# Side-chain changes in a nanobody designed against a heavy-metal-associated domain

The target is a heavy-metal-associated domain-containing protein from Eubacteriales, or possibly one domain of it: MNQVHYNVSGLINNPVKTQVKNVLEEIDGVQKVNIDLGRSTVEVHYNDPADDCSIRNAIEHVGCKVND

The starting binder is a nanobody (VHH) of 126 residues: QVQLVESGGGLVQAGGSLRLSCAASGRTFSHSVMGWFRQAQGKEREFVATISRRGSSTYYTNSVKGRFTISRDDATNTVYLQMNSLKPEDTAIYYCAAMDFLLRNGYDRESKYYYWGQGTQVTVSS

Backbone model:
Amino acid sequence: MNQVHYNVSGLINNPVKTQVKNVLEEIDGVQKVNIDLGRSTVEVHYNDPADDCSIRNAIEHVGCKVND
Amino acid sequence: QVQLVESGGGLVQAGGSLRLSCAASGRTFSHSVMGWFRQAQGKEREFVATISRRGSSTYYTNSVKGRFTISRDDATNTVYLQMNSLKPEDTAIYYCAAMDFLLRNGYDRESKYYYWGQGTQVTVSS
């Protein structure tokens, strides 16, 4: 089991949070998604074939940005 | 902009083999899930194969399992489709396609792929 923790800009409200959660949960291998609007963070637990790049791509596909 | 360019198509006898290549340019290849679709004359385009971003998972339509192999080479930004034991019913235009992340319930649906090549013709003679 792998996990990532990202700081994410663009998590402005609950509709965006739901949109990000929904797209991440559609990724093959994603097991658990935790989004904290107050801290602007996204935590994802995953196995293969999911990976950090696919998770980042999905967050940005919604229109958010992953900050390093 | 992503550009996908297929090559390796041609005429081959039944039972023969052919390897298709798809070179990606204008975008980071390693960020994409890659797939192959095909369209025979008079038919709808159908899923053939897909490969995960890191190459760890592959998926095939039932009619090609055991005969076709999808693979990727990140050093050359190229995805391949090795086609063995070819049959006349494999005759089609083969398209390379890409999407940004592998969907558990959408990898075989062409509407989920955003980037497409021009296609390469494969003709298997009887």

Residues are numbered sequentially along each chain, not by an antibody scheme. The site on the target spans helical residues Val23, Glu25, Glu26, Cys53, Ser54, Asn57, Ala58 and His61, together with loop residues Ile27 to Val30 and Asp48 to Asp51. The binder's CDR2 lies mainly by the second loop stretch, while CDR3 covers the first and reaches the helices.

All structures and effects described here come from computation, and none is measured in the laboratory. Each design is made from, and compared with, the best one so far, called the working design. Changes are always in the binder.

## 1. p.Ser52Asp and p.Leu103Met

Combining p.Ser52Asp in CDR2 with p.Leu103Met in CDR3 is computed to be unfavorable. Beforehand, Ser52 only grazes target Pro49, and Leu103 rests against target Glu26. The variant cannot be placed reliably on the target, so its contacts are unknown. An added carboxylate may be repelled by this acidic surface, but the two changes cannot be separated. Neither is kept.

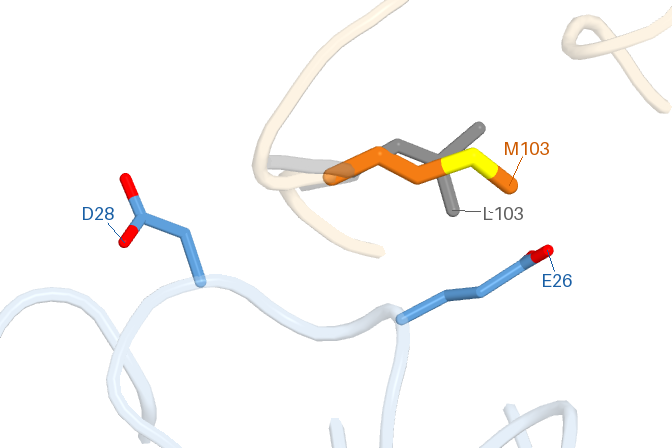
The p.Leu103Met change near target Glu26 and Asp28, with the old side chain gray, the new one orange and target residues blue. Only one of the repeated predictions is pictured each time, with dashes for its possible hydrogen bonds; the description keeps to bonds found in a majority of the models.

## 2. p.Ser57Asn and p.Asp100Glu

With p.Ser57Asn in CDR2 and p.Asp100Glu in CDR3, computed binding stays about level. The new asparagine sits against target Pro49, as the serine does. Glu100 retains the backbone hydrogen bond to target Asn57 and adds a hydrogen bond to target His61. The longer acid appears to be tolerated, but the pair brings no net gain, and the starting sequence remains the working design.

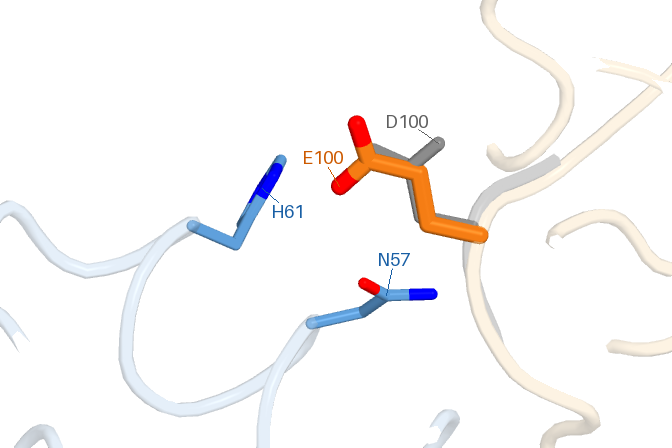
The p.Asp100Glu change with target Asn57 and His61.

## 3. p.Arg54Tyr

The predicted effect of p.Arg54Tyr in CDR2 is negative. Arg54 lies against target Asp51, and the tyrosine variant yields no dependable model of the complex. Replacing a flexible cation with a neutral ring probably removes an attraction to the acidic loop. Arginine stays.

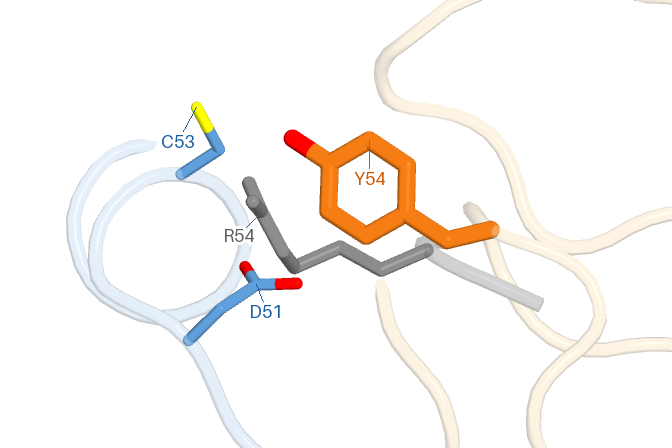
The p.Arg54Tyr change with target Asp51 and Cys53.

## 4. p.Asp100Lys

Computed binding goes down with p.Asp100Lys in CDR3. Asp100 makes a backbone hydrogen bond to target Asn57, and with lysine the binder's position becomes uncertain. Because glutamate appears acceptable here, the reversed charge is a likelier cause than a modest increase in length. The change is dropped.

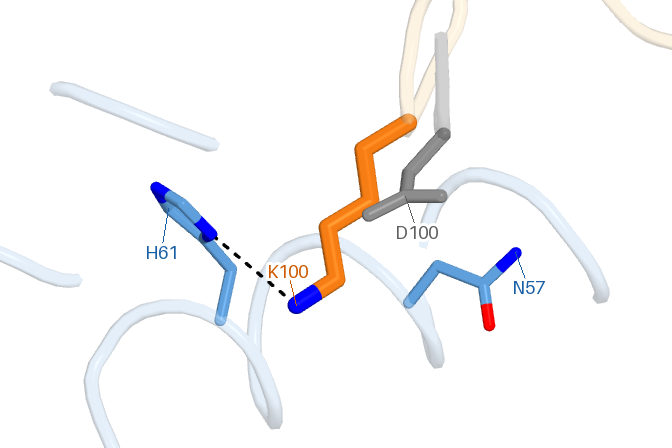
The p.Asp100Lys change with target Asn57 and His61.

## 5. p.Ser56Thr

The CDR2 change p.Ser56Thr is computed to be roughly neutral. Serine and threonine both offer a hydroxyl group, and both form a hydrogen bond to target Asp48. The extra methyl group makes no evident difference, so the working design keeps Ser56.

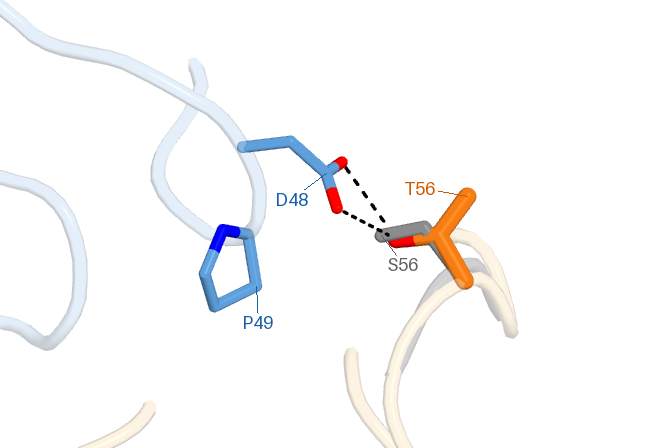
The p.Ser56Thr change with target Asp48 and Pro49.

## 6. p.Ser57Ala

For p.Ser57Ala in CDR2, the predicted effect is positive. The residue touches target Pro49 before and after, so the contacts alone do not explain the gain. A small nonpolar side chain plausibly suits the proline ring better than serine or asparagine, whose polar groups must shed water without gaining a partner on the target. Ala57 enters the working design.

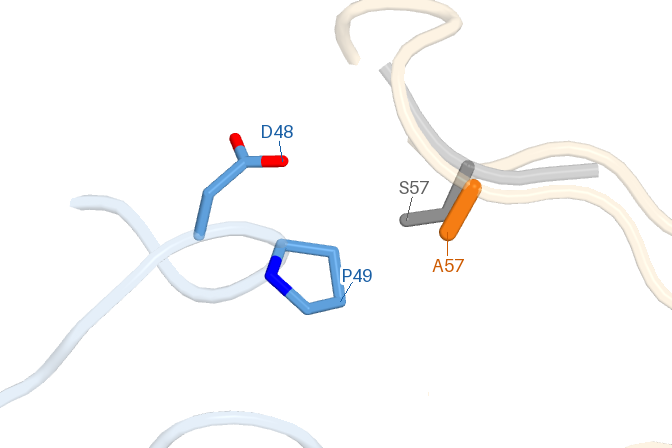
The p.Ser57Ala change with target Asp48 and Pro49.

## 7. p.Phe101Gly and p.Arg104Gly

Together, p.Phe101Gly and p.Arg104Gly in CDR3 are computed to be strongly unfavorable. Phe101 nestles among target Val23, Ile27, Ser54, Asn57, Ala58 and His61. Arg104 hydrogen-bonds to the backbone of target Glu25, Ile27 and Val30, pairs main chain to main chain with Glu26, and leans on Asp28.

The variant has no trustworthy binding geometry. Glycines remove both side chains and may also loosen the loop, although the share of each change is unknown. Both are discarded.

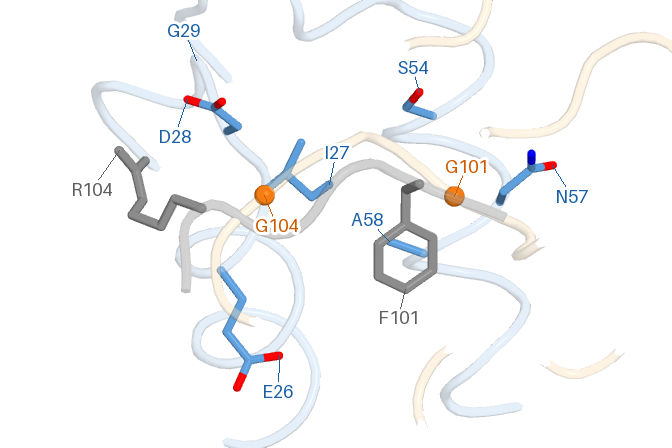
The p.Phe101Gly and p.Arg104Gly variant laid onto the earlier design's pose, with target Glu26 to Gly29, Ser54, Asn57 and Ala58.

## 8. p.Ser56Asp and p.Asp100Gln

When p.Ser56Asp in CDR2 accompanies p.Asp100Gln in CDR3, computed binding goes down sharply. In the working design, Ser56 hydrogen-bonds to target Asp48, while Asp100 contacts target Asn57 and His61 and hydrogen-bonds to both. No reliable complex emerges for the variant. Asp56 would set one carboxylate against another, and Gln100 gives up the negative charge beside the histidine. Either could be responsible, and neither is retained.

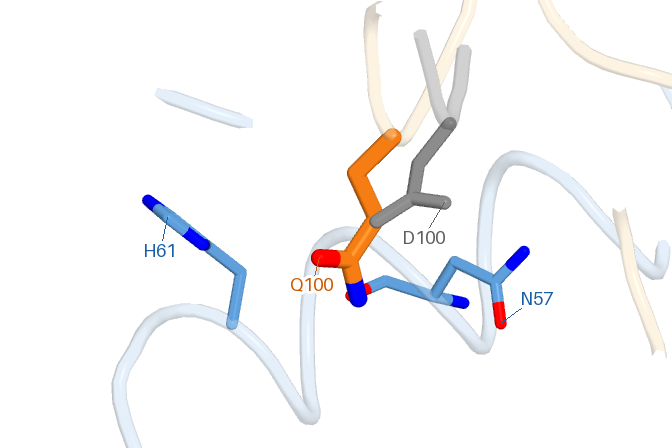
The p.Asp100Gln change with target Asn57 and His61.

## 9. p.Ser56Thr and p.Tyr59Lys

The CDR2 pair p.Ser56Thr and p.Tyr59Lys is computed to be favorable. Thr56 preserves the hydrogen bond to target Asp48 and now also fits against that residue. At position 59, the tyrosine's hydrogen bond to target Asp28 becomes a salt bridge from lysine. In CDR1, His31 regains a backbone hydrogen bond to target Asn57 that is also seen in the starting design.

The new charge pair is the likelier source of the gain, since threonine alone is neutral in design 5. That comparison predates Ala57, however, and lysine is not tested alone. Both changes are carried forward.

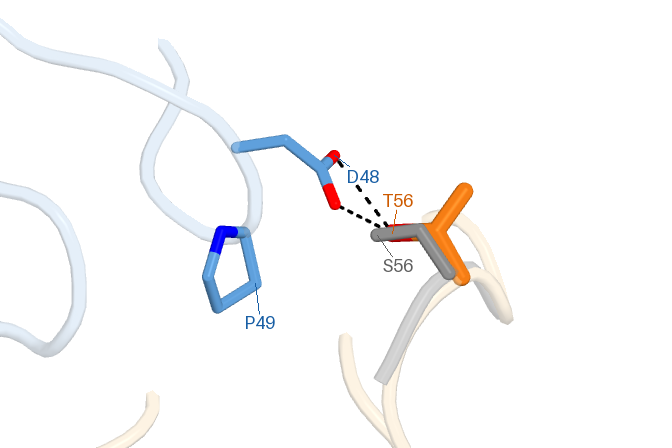
The p.Ser56Thr change with target Asp48 and Pro49.

## 10. p.Asp100Lys

Applied to the updated working design, p.Asp100Lys has a large negative predicted effect. Asp100 here has its backbone hydrogen bond to target Asn57 and a hydrogen bond to target His61, while the lysine variant again lacks a well-defined placement. A carboxylate can accept a hydrogen bond from histidine and a charged lysine cannot, which may account for the loss. Aspartate is retained.

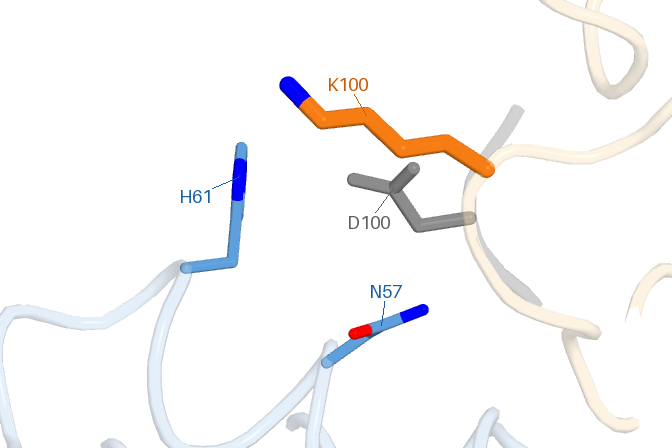
The p.Asp100Lys change with target Asn57 and His61.

## 11. p.Arg54Tyr

In the same background, p.Arg54Tyr sends computed binding steeply down. Arg54 still adjoins target Asp51, and the tyrosine variant cannot be positioned with confidence. Agreement with design 3 supports the inference that this acidic loop prefers a positive neighbor. The working design is unchanged.

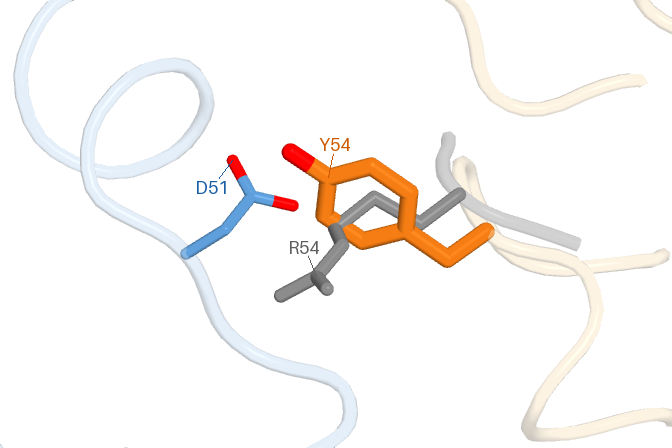
The p.Arg54Tyr change with target Asp51.

## 12. p.Asp100Pro and p.Tyr114Phe

The predicted effect of p.Asp100Pro with p.Tyr114Phe, both in CDR3, is strongly negative. Asp100 hydrogen-bonds to target Asn57 and His61, and Tyr114 lies against that same histidine. The variant's arrangement on the target is unresolved. Proline removes the carboxylate and the backbone NH and constrains the loop, whereas phenylalanine keeps the ring and loses only a hydroxyl. Proline is the more disruptive change chemically, but its effect is not isolated. Neither is adopted.

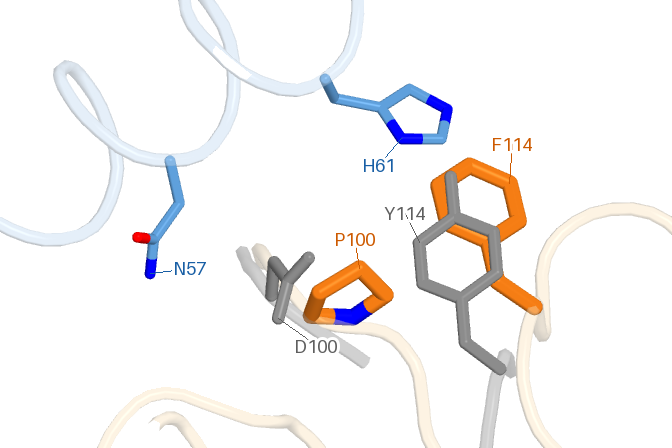
The p.Asp100Pro and p.Tyr114Phe changes with target Asn57 and His61.

## 13. p.Leu102Arg

On its own, p.Leu102Arg in CDR3 is computed to be highly unfavorable. Leu102 fits against target Asp28 and Pro49, and its main chain hydrogen-bonds to that of Asp28. Arginine leaves the binding mode undetermined. Despite the nearby acid, this position seems to need a compact hydrophobic group, and a long charged one may disturb the backbone pairing. Leucine stays.

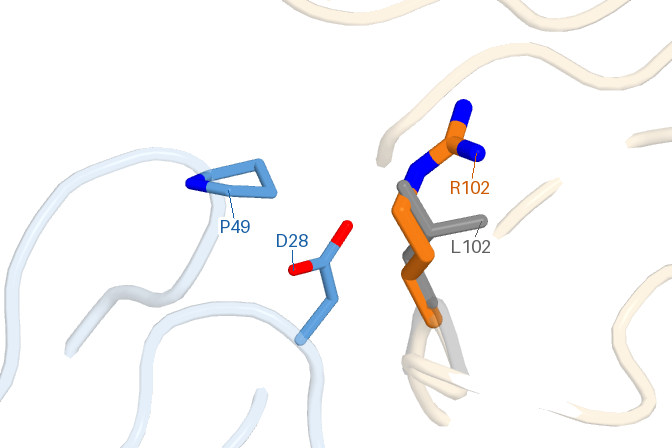
The p.Leu102Arg change with target Asp28 and Pro49.

## 14. p.Phe101Lys and p.Leu102Ile

Computed binding goes far down with the adjacent CDR3 changes p.Phe101Lys and p.Leu102Ile. Phe101 occupies a largely nonpolar patch formed by target Val23, Ile27, Ser54, Asn57 and Ala58, and Leu102 bridges target Asp28 and Pro49. The variant gives no credible complex. Burying lysine in that patch would be costly, and isoleucine's branch close to the main chain could hinder pairing with Asp28. The two effects are not distinguished, and the pair is set aside.

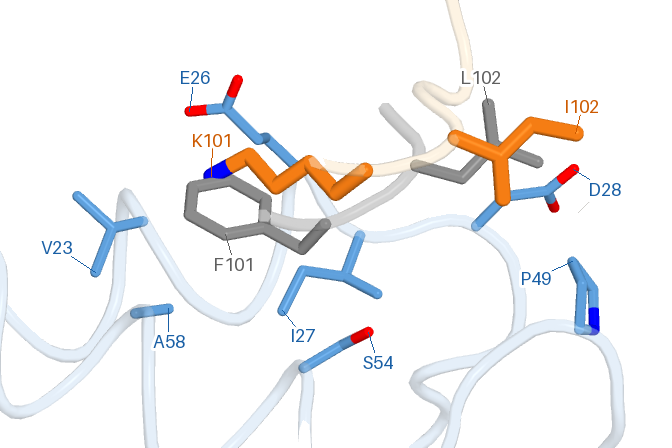
The p.Phe101Lys and p.Leu102Ile changes with target Val23, Glu26, Ile27, Asp28, Pro49, Ser54 and Ala58.

## 15. p.Phe101His and p.Arg104Tyr

Introducing p.Phe101His and p.Arg104Tyr in CDR3 has a markedly negative predicted effect. The original residues cover the nonpolar patch and bond to the backbone of target Glu25, Glu26, Ile27 and Val30, respectively, and the variant's placement is unreliable. Histidine is smaller and more polar than phenylalanine. Tyrosine cannot donate hydrogen bonds to several carbonyls at once as arginine can. Either or both may explain the loss, and the working design stands.

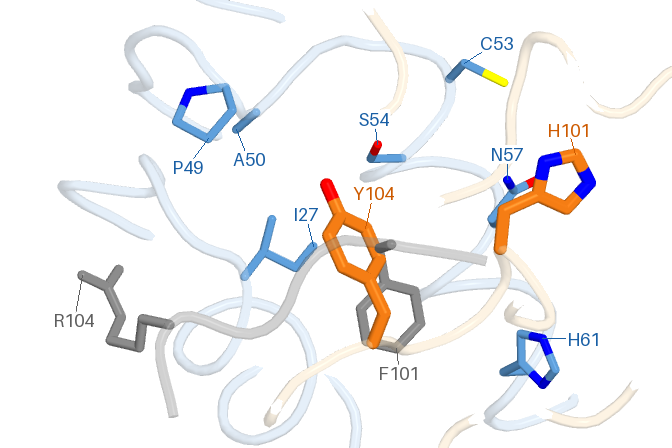
The p.Phe101His and p.Arg104Tyr variant laid onto the earlier design's pose, with target Ile27, Pro49, Ala50, Cys53, Ser54, Asn57 and His61.

## 16. p.Leu103Tyr

The CDR3 change p.Leu103Tyr is computed to be strongly favorable. Like leucine, tyrosine rests on target Glu26, and the only other difference is that Phe101 loses contact with target Asn57. These contacts do not explain so large a gain. The broad ring may cover the glutamate's aliphatic portion more fully or steady the loop. Tyr103 is kept.

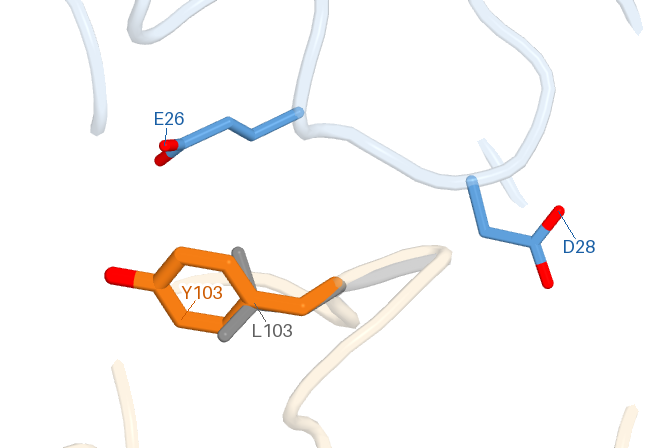
The p.Leu103Tyr change with target Glu26 and Asp28.

## Final design and the preferences of the site

Design 16 is the best overall, with this sequence: QVQLVESGGGLVQAGGSLRLSCAASGRTFSHSVMGWFRQAQGKEREFVATISRRGTATKYTNSVKGRFTISRDDATNTVYLQMNSLKPEDTAIYYCAAMDFLYRNGYDRESKYYYWGQGTQVTVSS

It carries p.Ser56Thr, p.Ser57Ala, p.Tyr59Lys and p.Leu103Tyr. Its predicted binding is far better than that of the starting design, and its interface is modelled with confidence.

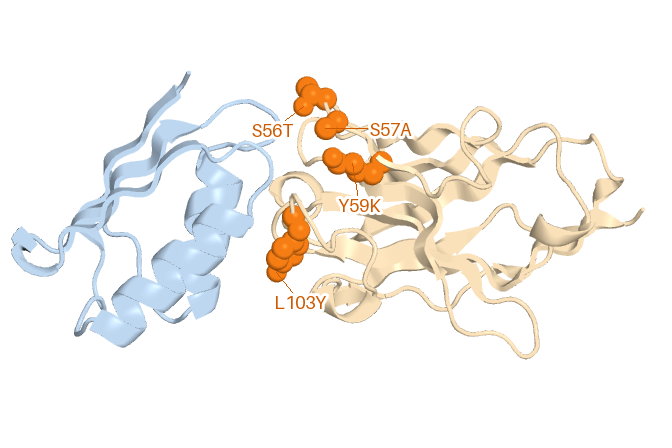
The whole final complex, with the target pale blue, the binder pale orange and side chains that differ from the start as orange spheres.

In CDR3, the predictions favor Phe101 on the patch around target Val23, Ile27 and Ala58, and Arg104 against the backbone of the Glu25 to Val30 stretch, although both are only ever changed in pairs. They also favor leucine at 102 between target Asp28 and Pro49, tyrosine at 103 over target Glu26, and an acidic residue at 100 beside target Asn57 and His61.

In CDR2, they favor positive side chains facing the target's aspartates. In the final model, binder Arg53 forms a salt bridge with Asp51, Arg54 with Asp48 and Asp51, and Lys59 with Asp28. A small hydroxyl-bearing residue at 56 suits target Asp48, and alanine at 57 suits target Pro49.

The predictions argue against tyrosine at 54 and, on evidence from paired changes only, against acids at 52 or 56 and replacement of Phe101 or Arg104. Positive charge is not favored everywhere on this acidic target: lysine at 100 and arginine at 102 each lower computed binding, so basic side chains are best placed where they meet a carboxylate or backbone carbonyls without displacing a close-fitting residue.